# Designing a minibinder for ATP synthase subunit delta

The target is ATP synthase subunit delta from Campylobacterales.

Target sequence: MMSDIAKKYVKALVNSLDEKELEALYQQLTSLLPAFKNAKFRAIAESHELSREKKGEFLISLIDTENPKIVNFIKLLVEKGRIALLPAITKETGRVLEKMRNSYTGRLISGAPVDENAIREIEETLSKKLGAAIKLENVVTDYPGMKVEIENLGLEIGLSMDRIKQQIARAILSAI

Starting binder sequence: DEKETSKDKKEKRLRKLVDLFIIAILIKLAKMEFKEAAKKGENAEEFKKELKRLKKLILKQIDEFEEDED

A model of the two together, with the target as the first chain:
């Protein structure tokens, strides 16, 4: 899903926007993501039948911004016929923002709600060891154990209650 | 009483799972640090000591966790 073209657009955005502007762009693009999952919206955005001018007006009307840098960025994407890259650009913008701030969000997946003190304990352990600020959202699922996922660090650590001794023993043995 | 006992067992088991999970995080990260040190040709002895300590701790915690009934 990620493309080298999307990364190039985000690199240009980082060179043009300050952190506050980049955050505003990220929030606005994130608000559009549900529309990109809609097949009718994607068909309109990729249509050969609509003028590029009309597509630009449509997208700008969905983004509540008066920042001329952001408006011009949207117009450029439309002019180049690259509206379909917006989801990838959004993801990459978020990744860059987290890296700039040395602050990452992740998910704590568990079979039951984890109390706030325990979440904070896990966050502090990760933050100290990784040298970054880690914030976790507890997501309760039917997962038979506990897992942390921090996508923008490429970190996944999980335990399964069904085979907890075996999983931990393998982790220890593989290092030694 | 039976309701509270069942809820209390679930919360106690979840707390123990959290404790085990924190140790698993420390082991995973210590292994990542060991790999990084090995790439740089650095002394890994401190890493080996930490893993031995964590291995003893997690095995004790696993025994306590497995002894508790759901």
């Amino acid at each position: 899903m990620m493309s080298d073209i999307a990364k190039k657009y985000v690199k240009a955005l980082v060179n043009s926007l300050d952190e506050k502007e980049l955050e505003a762009l990220y929030q606005q693009l994130t608000s559009l993501l549900p529309a990109f999952k809609n097949a009718k919206f994607r068909a309109i955005a990729e249509s050969h039948e609509l003028s590029r001018e009309k597509k630009g007006e449509f997208l700008i009307s969905l983004i509540d911004t008066e920042n001329p840098k952001i408006v011009n960025f949207i117009k450029l994407l439309v002019e180049k016929g690259r509206i379909a890259l917006l989801p990838a650009i959004t993801k990459e913008t978020g990744r860059v923002l987290e890296k700039m701030r040395n602050s990452y969000t992740g998910r704590l997946i568990s079979g039951a709600p984890v109390d706030e003190n325990a979440i904070r304990e896990i966050e502090e352990t990760l933050s100290k060891k990784l040298g970054a600020a880690i914030k976790l959202e507890n997501v309760v699922t039917d997962y038979p154990g506990m897992k942390v996922e921090i996508e923008n660090l490429g970190l996944e650590i999980g335990l399964s209650m069904d085979r907890i001794k075996q999983q931990i023993a393998r982790a220890i043995l593989s290092a030694i | 009483d039976e309701k509270e006992t069942s809820k209390d067992k679930k919360e106690k088991r979840l707390r123990k799972l959290v404790d085990l999970f924190i140790i698993a995080i420390l082991i995973k990260l210590a292994k990542m640090e060991f790999k990084e040190a090995a790439k740089k040709g650095e002394n890994a002895e401190e890493f080996k000591k930490e893993l031995k300590r964590l291995k003893k701790l997690i095995l004790k915690q696993i025994d306590e966790f497995e002894e508790d009934e759901d």

Every structure here is a computed model, and every binding outcome is a prediction drawn from such models, with nothing measured.

## Contacts along both binder helices

Would A24G and K55R tighten or loosen the grip on the target? Loosen it, the model predicts. In the binder's first helix, G24 loses alanine's light touch on target I157, while in the second, R55 meets target I172 just as lysine does. Binder F21 also slips off target L108. Glycine may make the helix less stable, and the starting design remains the reference.

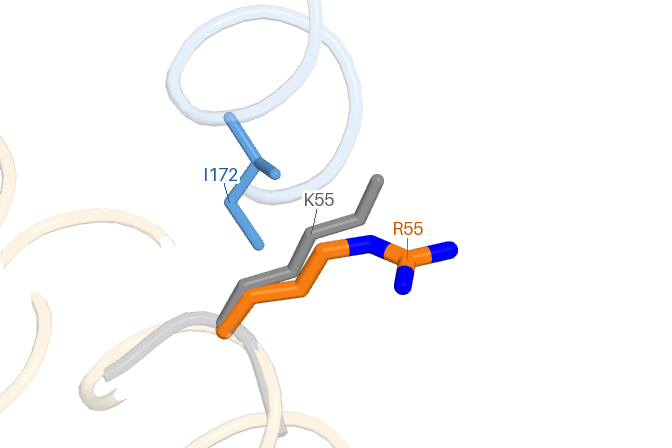
Binder change K55R near target I172, with the old side chain gray, the new one orange and target residues blue. Each close-up shows one of several predicted models, with close polar atoms joined by dashes; the description keeps to bonds found in a majority of the models.

In what direction, if any, would L20Y, I25R, K31I and F65Y move binding? Steeply downward in the prediction, with no reliable placement of the binder. In the reference, I25 rests against target L126 and I157, a greasy spot that probably suits arginine poorly. K31I also removes a side chain that hydrogen-bonds to target S174 and the A171 backbone.

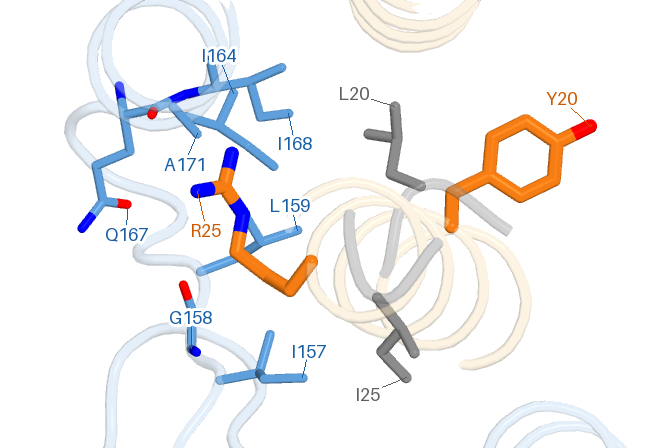
I25R and L20Y, laid onto the reference pose, with target residues including I157, L159 and I164.

Are L17F and E66K likely to hurt the interaction? No, they are predicted to help. F17 keeps leucine's contacts with target G145, M146 and M161 and extends to L159, S160 and I164, suggesting that the ring fills this largely nonpolar patch better. K66 lies against target I168, whereas glutamate only brushes I164 and K165. Either change could be responsible, and both enter the new reference.

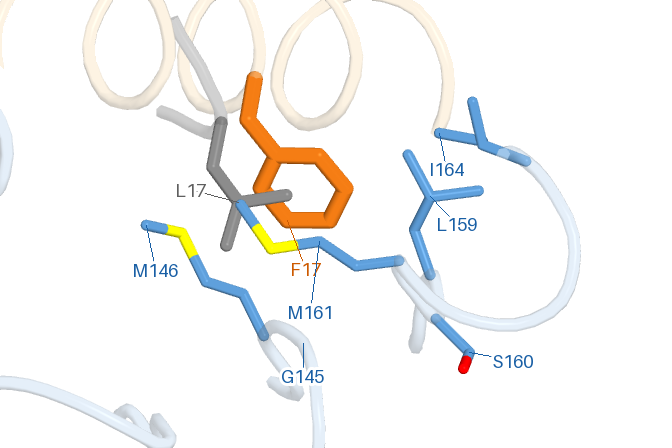
L17F among target G145, M146, L159, S160, M161 and I164.

Would R15K, V18F, F65W and K66M strengthen or weaken the hold? Likely neither, by the model. K15 loses arginine's salt bridge to target E121, while F18 adds contacts with E121 and I122. W65 reaches target M161 as well as I164, and M66 trades I168 for K165. Gains and losses may cancel, and the reference stands.

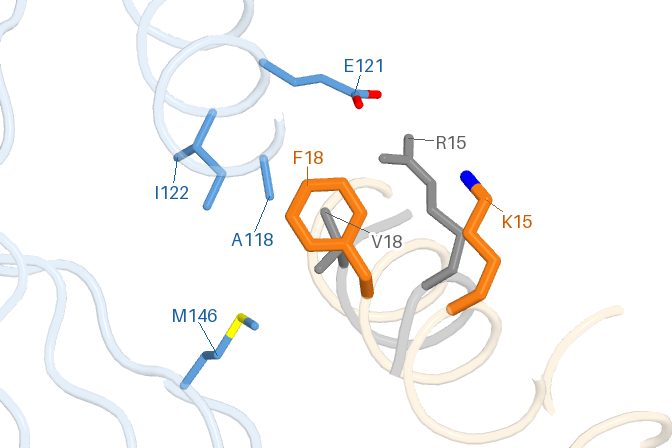
V18F and R15K with target A118, E121, I122 and M146.

## The flanks of the hydrophobic face

Which way would L20N and E33R shift binding? Far downward, the prediction says. L20 grazes target L159 and I164, and N20 sits against I164, where a polar amide may be poorly accommodated. R33 loses glutamate's faint contact with target K129 and brings a like charge. These modest contact differences don't fully explain so large a drop.

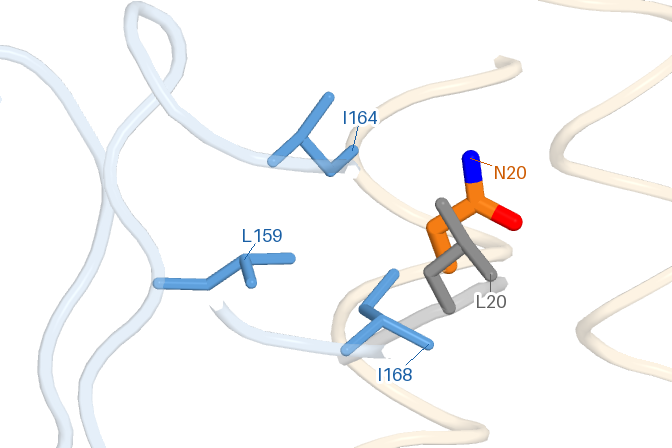
L20N with target L159, I164 and I168.

Should we expect R15E, L20A, L29F and I62V to do harm? Yes, the predicted harm is severe, and the model cannot settle on a binding arrangement. E15 puts an acid where arginine pairs with target E121, and F29 adds bulk where leucine meets target K129 and L155. Positions 20 and 62 both shrink, so there are several possible causes.

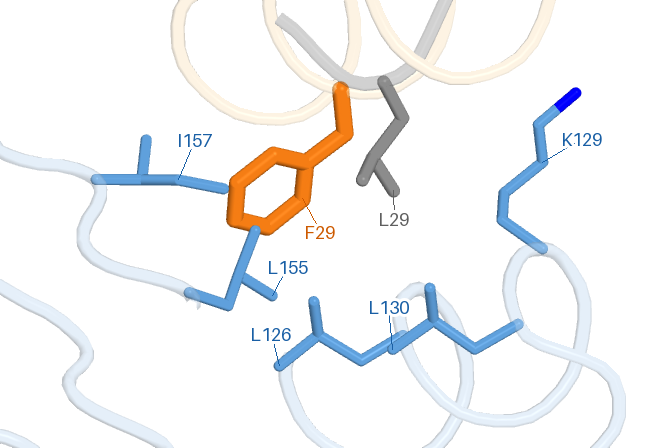
L29F, laid onto the reference pose, with target L126, K129, L130, L155 and I157.

Do K28F and F65V firm up or relax the grip? They relax it in the model. F28 still lies against target I157 but cannot make lysine's hydrogen bond to the E156 backbone. The smaller V65 loses phenylalanine's contact with target I164, and binder M32 comes away from target L155.

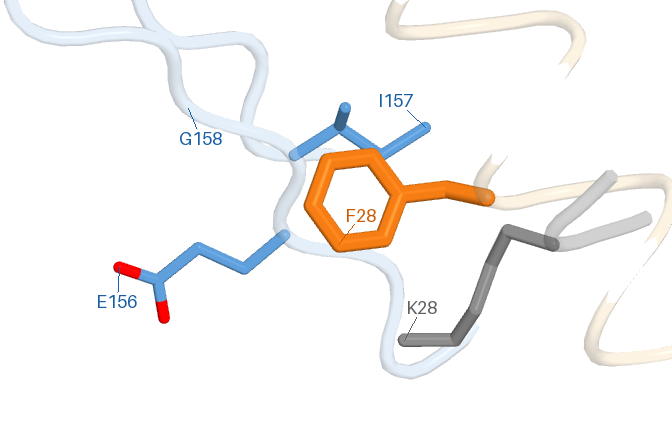
K28F beside target E156, I157 and G158.

Where would L14E, R15K, K28L and K66W take binding? Sharply down, as predicted. E14 loses leucine's light contact with target P113 and M146, K15 drops the E121 salt bridge, and L28 gives up the hydrogen bond to E156. W66 meets target K165 instead of I168. R15K also appears in the earlier neutral variant, so it is probably not the whole cause.

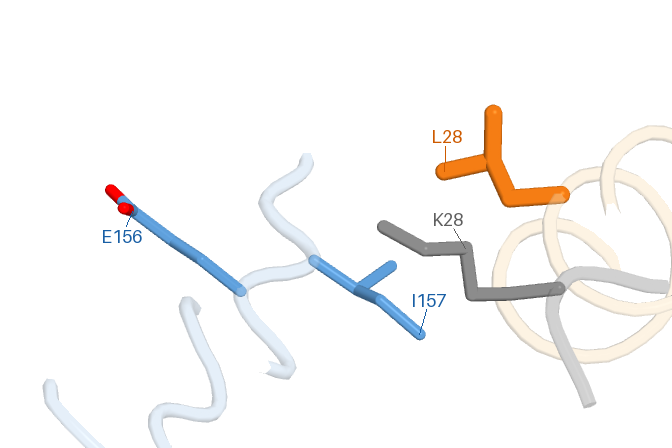
K28L beside target E156 and I157.

## The target's last helix and neighboring strands

Would D1S, I58Y, Q61L and E69L damage the interaction? No, they should improve it, according to the model. I58 has no steady partner in the reference, but Y58 leans against target Q167 and hydrogen-bonds to it, combining a broad ring with a polar tip. L69 settles on target M161, whereas glutamate only skims K165 and I168. Binder I62 and F65 also gain contacts with target I164 and M161, respectively.

Positions 1 and 61 make no lasting target contact before or after, so 58 and 69 are the likelier contributors. All four changes carry into the new reference.

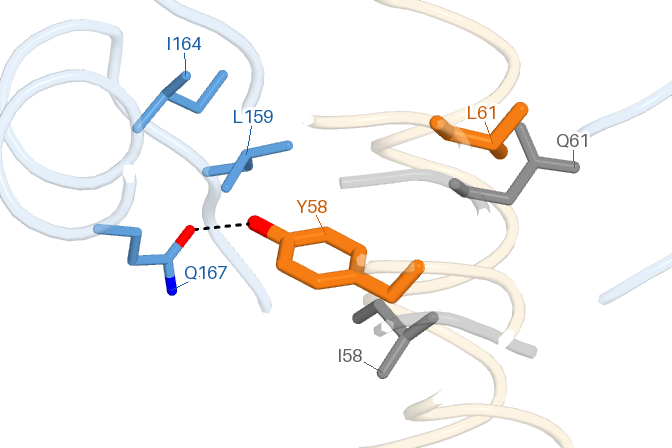
I58Y and Q61L with target L159, I164 and Q167.

Would L20F and F21M make for a tighter or looser fit? The prediction is looser. F20 presses more fully on target L159 and I164, but M21 loses phenylalanine's contacts with I122 and G158. A flexible methionine may fill the space between the target's helix and strands less well than a flat ring.

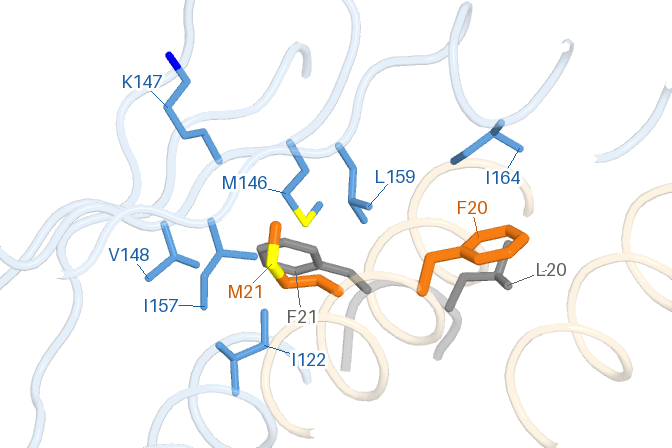
F21M and L20F with target residues including I122, M146, V148, L159 and I164.

## The binder's first helix, end to end

In what direction would S6E and K7A push binding? Predicted binding stays about where it is. Neither position, near the binder's N-terminus, holds a steady target contact before or after, and the reference is kept.

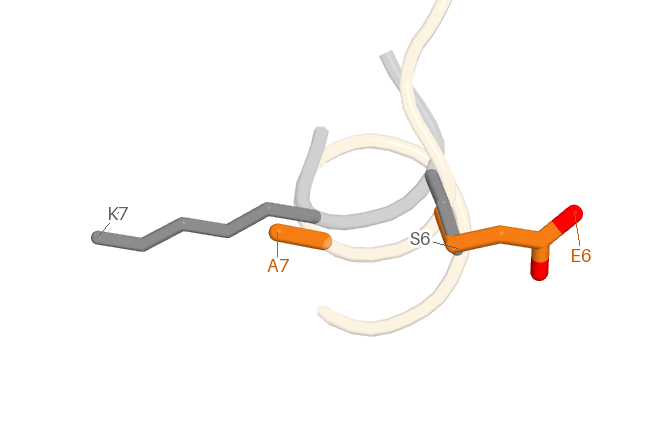
S6E and K7A, with no target residue close enough to draw.

Are L14F and L26K likely to cost anything? Yes, the model expects weaker binding. F14 lies against target A112, V114 and M146, a fuller contact than leucine makes. However, K26 keeps only T125 and loses K129, perhaps through charge repulsion, and binder R15 loses its salt bridge to target E121.

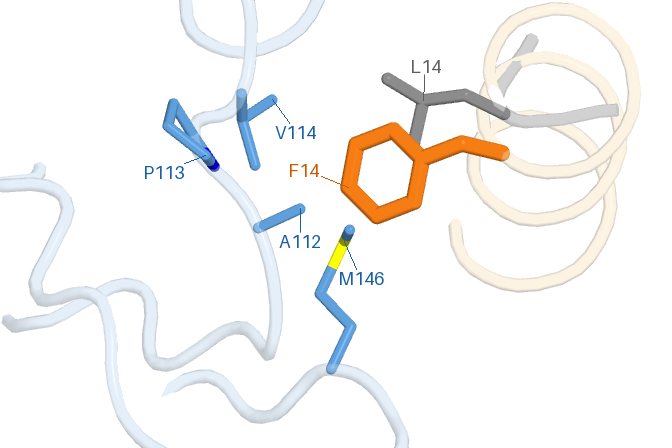
L14F with target A112, P113, V114 and M146.

Would F17Y, L20V, I62R and F65N tighten or loosen the hold? Loosen it greatly, by prediction. Y17 gains a hydrogen bond to the target's L159 backbone but loses I164, as does V20. N65 gives up both M161 and I164, while R62 keeps I164 and I168 but brings a charge to them. Losing nonpolar cover around target I164 is a plausible cause.

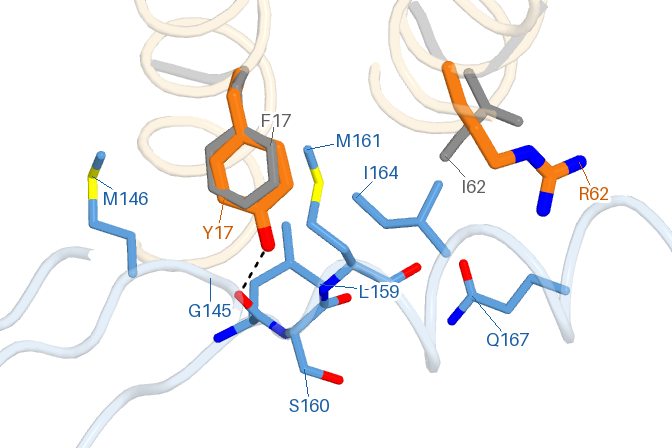
F17Y and I62R with target residues including M146, L159, M161, I164 and Q167.

Which way, if any, would A24T and K28H move binding? Neither way appreciably, in the model. T24 brushes target G158, L159 and R163 in addition to I157, and H28 rests on I157 as lysine does. These light additions apparently count for little, and the reference is unchanged.

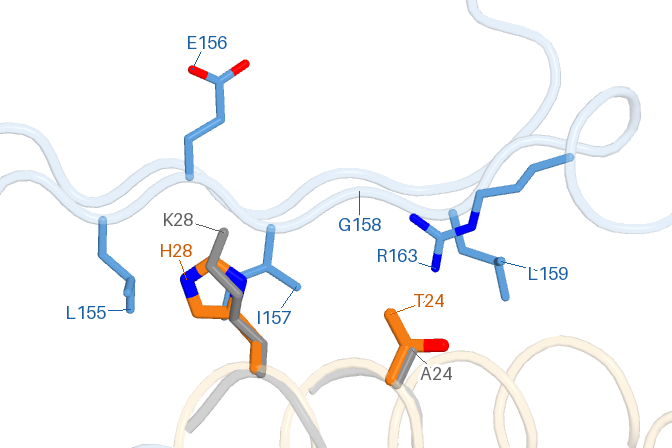
K28H and A24T with target L155, E156, I157, G158, L159 and R163.

Could F21L, I22F, M32N and F65I hurt the interaction? Yes, the predicted loss is large, and no trustworthy complex emerges. The variant removes both the ring at 21, which spans target I122 and the strands, and the ring at 65, which covers M161 and I164. It also adds bulk beside I122 and a polar group beside L155, so blame is hard to assign.

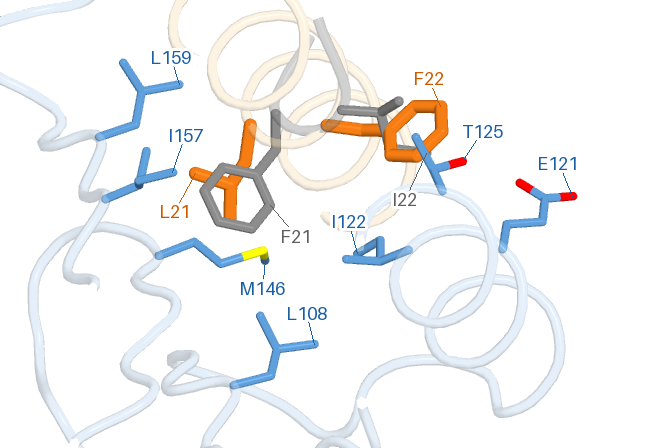
F21L and I22F with target residues including L108, I122, M146, I157 and L159.

Would L14E and F21W strengthen or weaken the grip? Weaken it considerably, the model says. E14 again loses touch with target P113 and M146. W21 reaches L108 and hydrogen-bonds to the M146 backbone but loses I157 and G158. Binder F17, V18 and I25 each shed a contact too, suggesting that the larger ring displaces its neighbors.

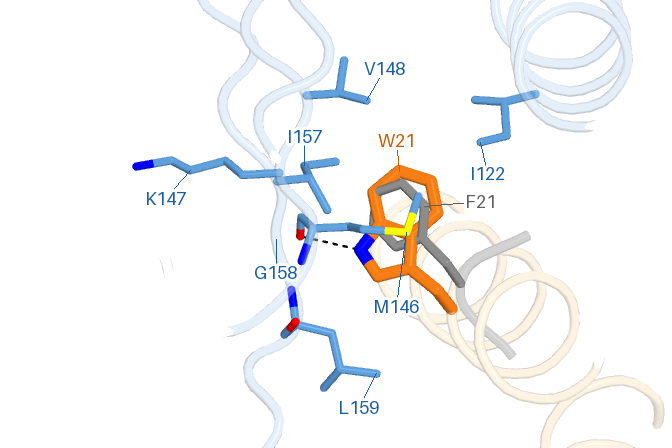
F21W with target I122, M146, K147, V148, I157, G158 and L159.

## What the target wants from a binder

The best design by prediction carries D1S, L17F, I58Y, Q61L, E66K and E69L, and its interface is modeled with confidence.

Final binder sequence: SEKETSKDKKEKRLRKFVDLFIIAILIKLAKMEFKEAAKKGENAEEFKKELKRLKKLYLKLIDEFKEDLD

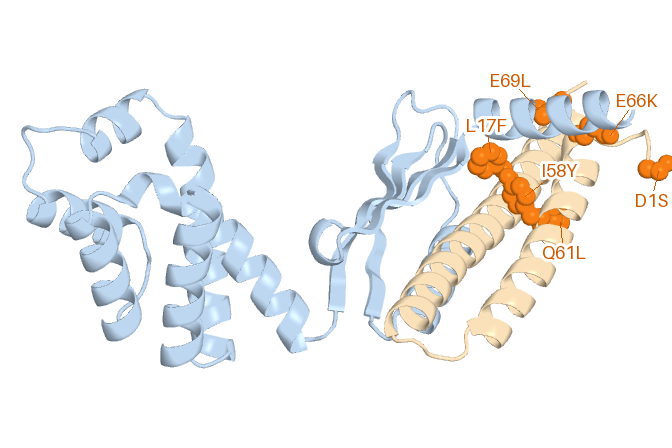
The final complex, with the target pale blue, the binder pale orange and side chains that differ from the start as orange spheres.

The predictions favor a hydrophobic first helix built around binder F17 and F21, which cover target M146, L159 and their neighbors. V18, I22, I25, L26 and L29 extend that face along the target's helix from A118 to K129. At its edges, binder R15 and E33 form salt bridges with target E121 and K129.

On the second helix, they favor Y58 against target Q167, and I62, F65 and L69 over the nonpolar patch of M161, I164 and I168, with K66 alongside. Position 65 seems to want a large nonpolar ring, either phenylalanine or tryptophan.

Every variant that replaces L20 or F21, shrinks F65 or puts glutamate at 14 is predicted to bind worse, though each carries other changes too. The predictions therefore favor leaving those positions alone, keeping charges out of the hydrophobic face, and not trading nonpolar coverage for an extra hydrogen bond.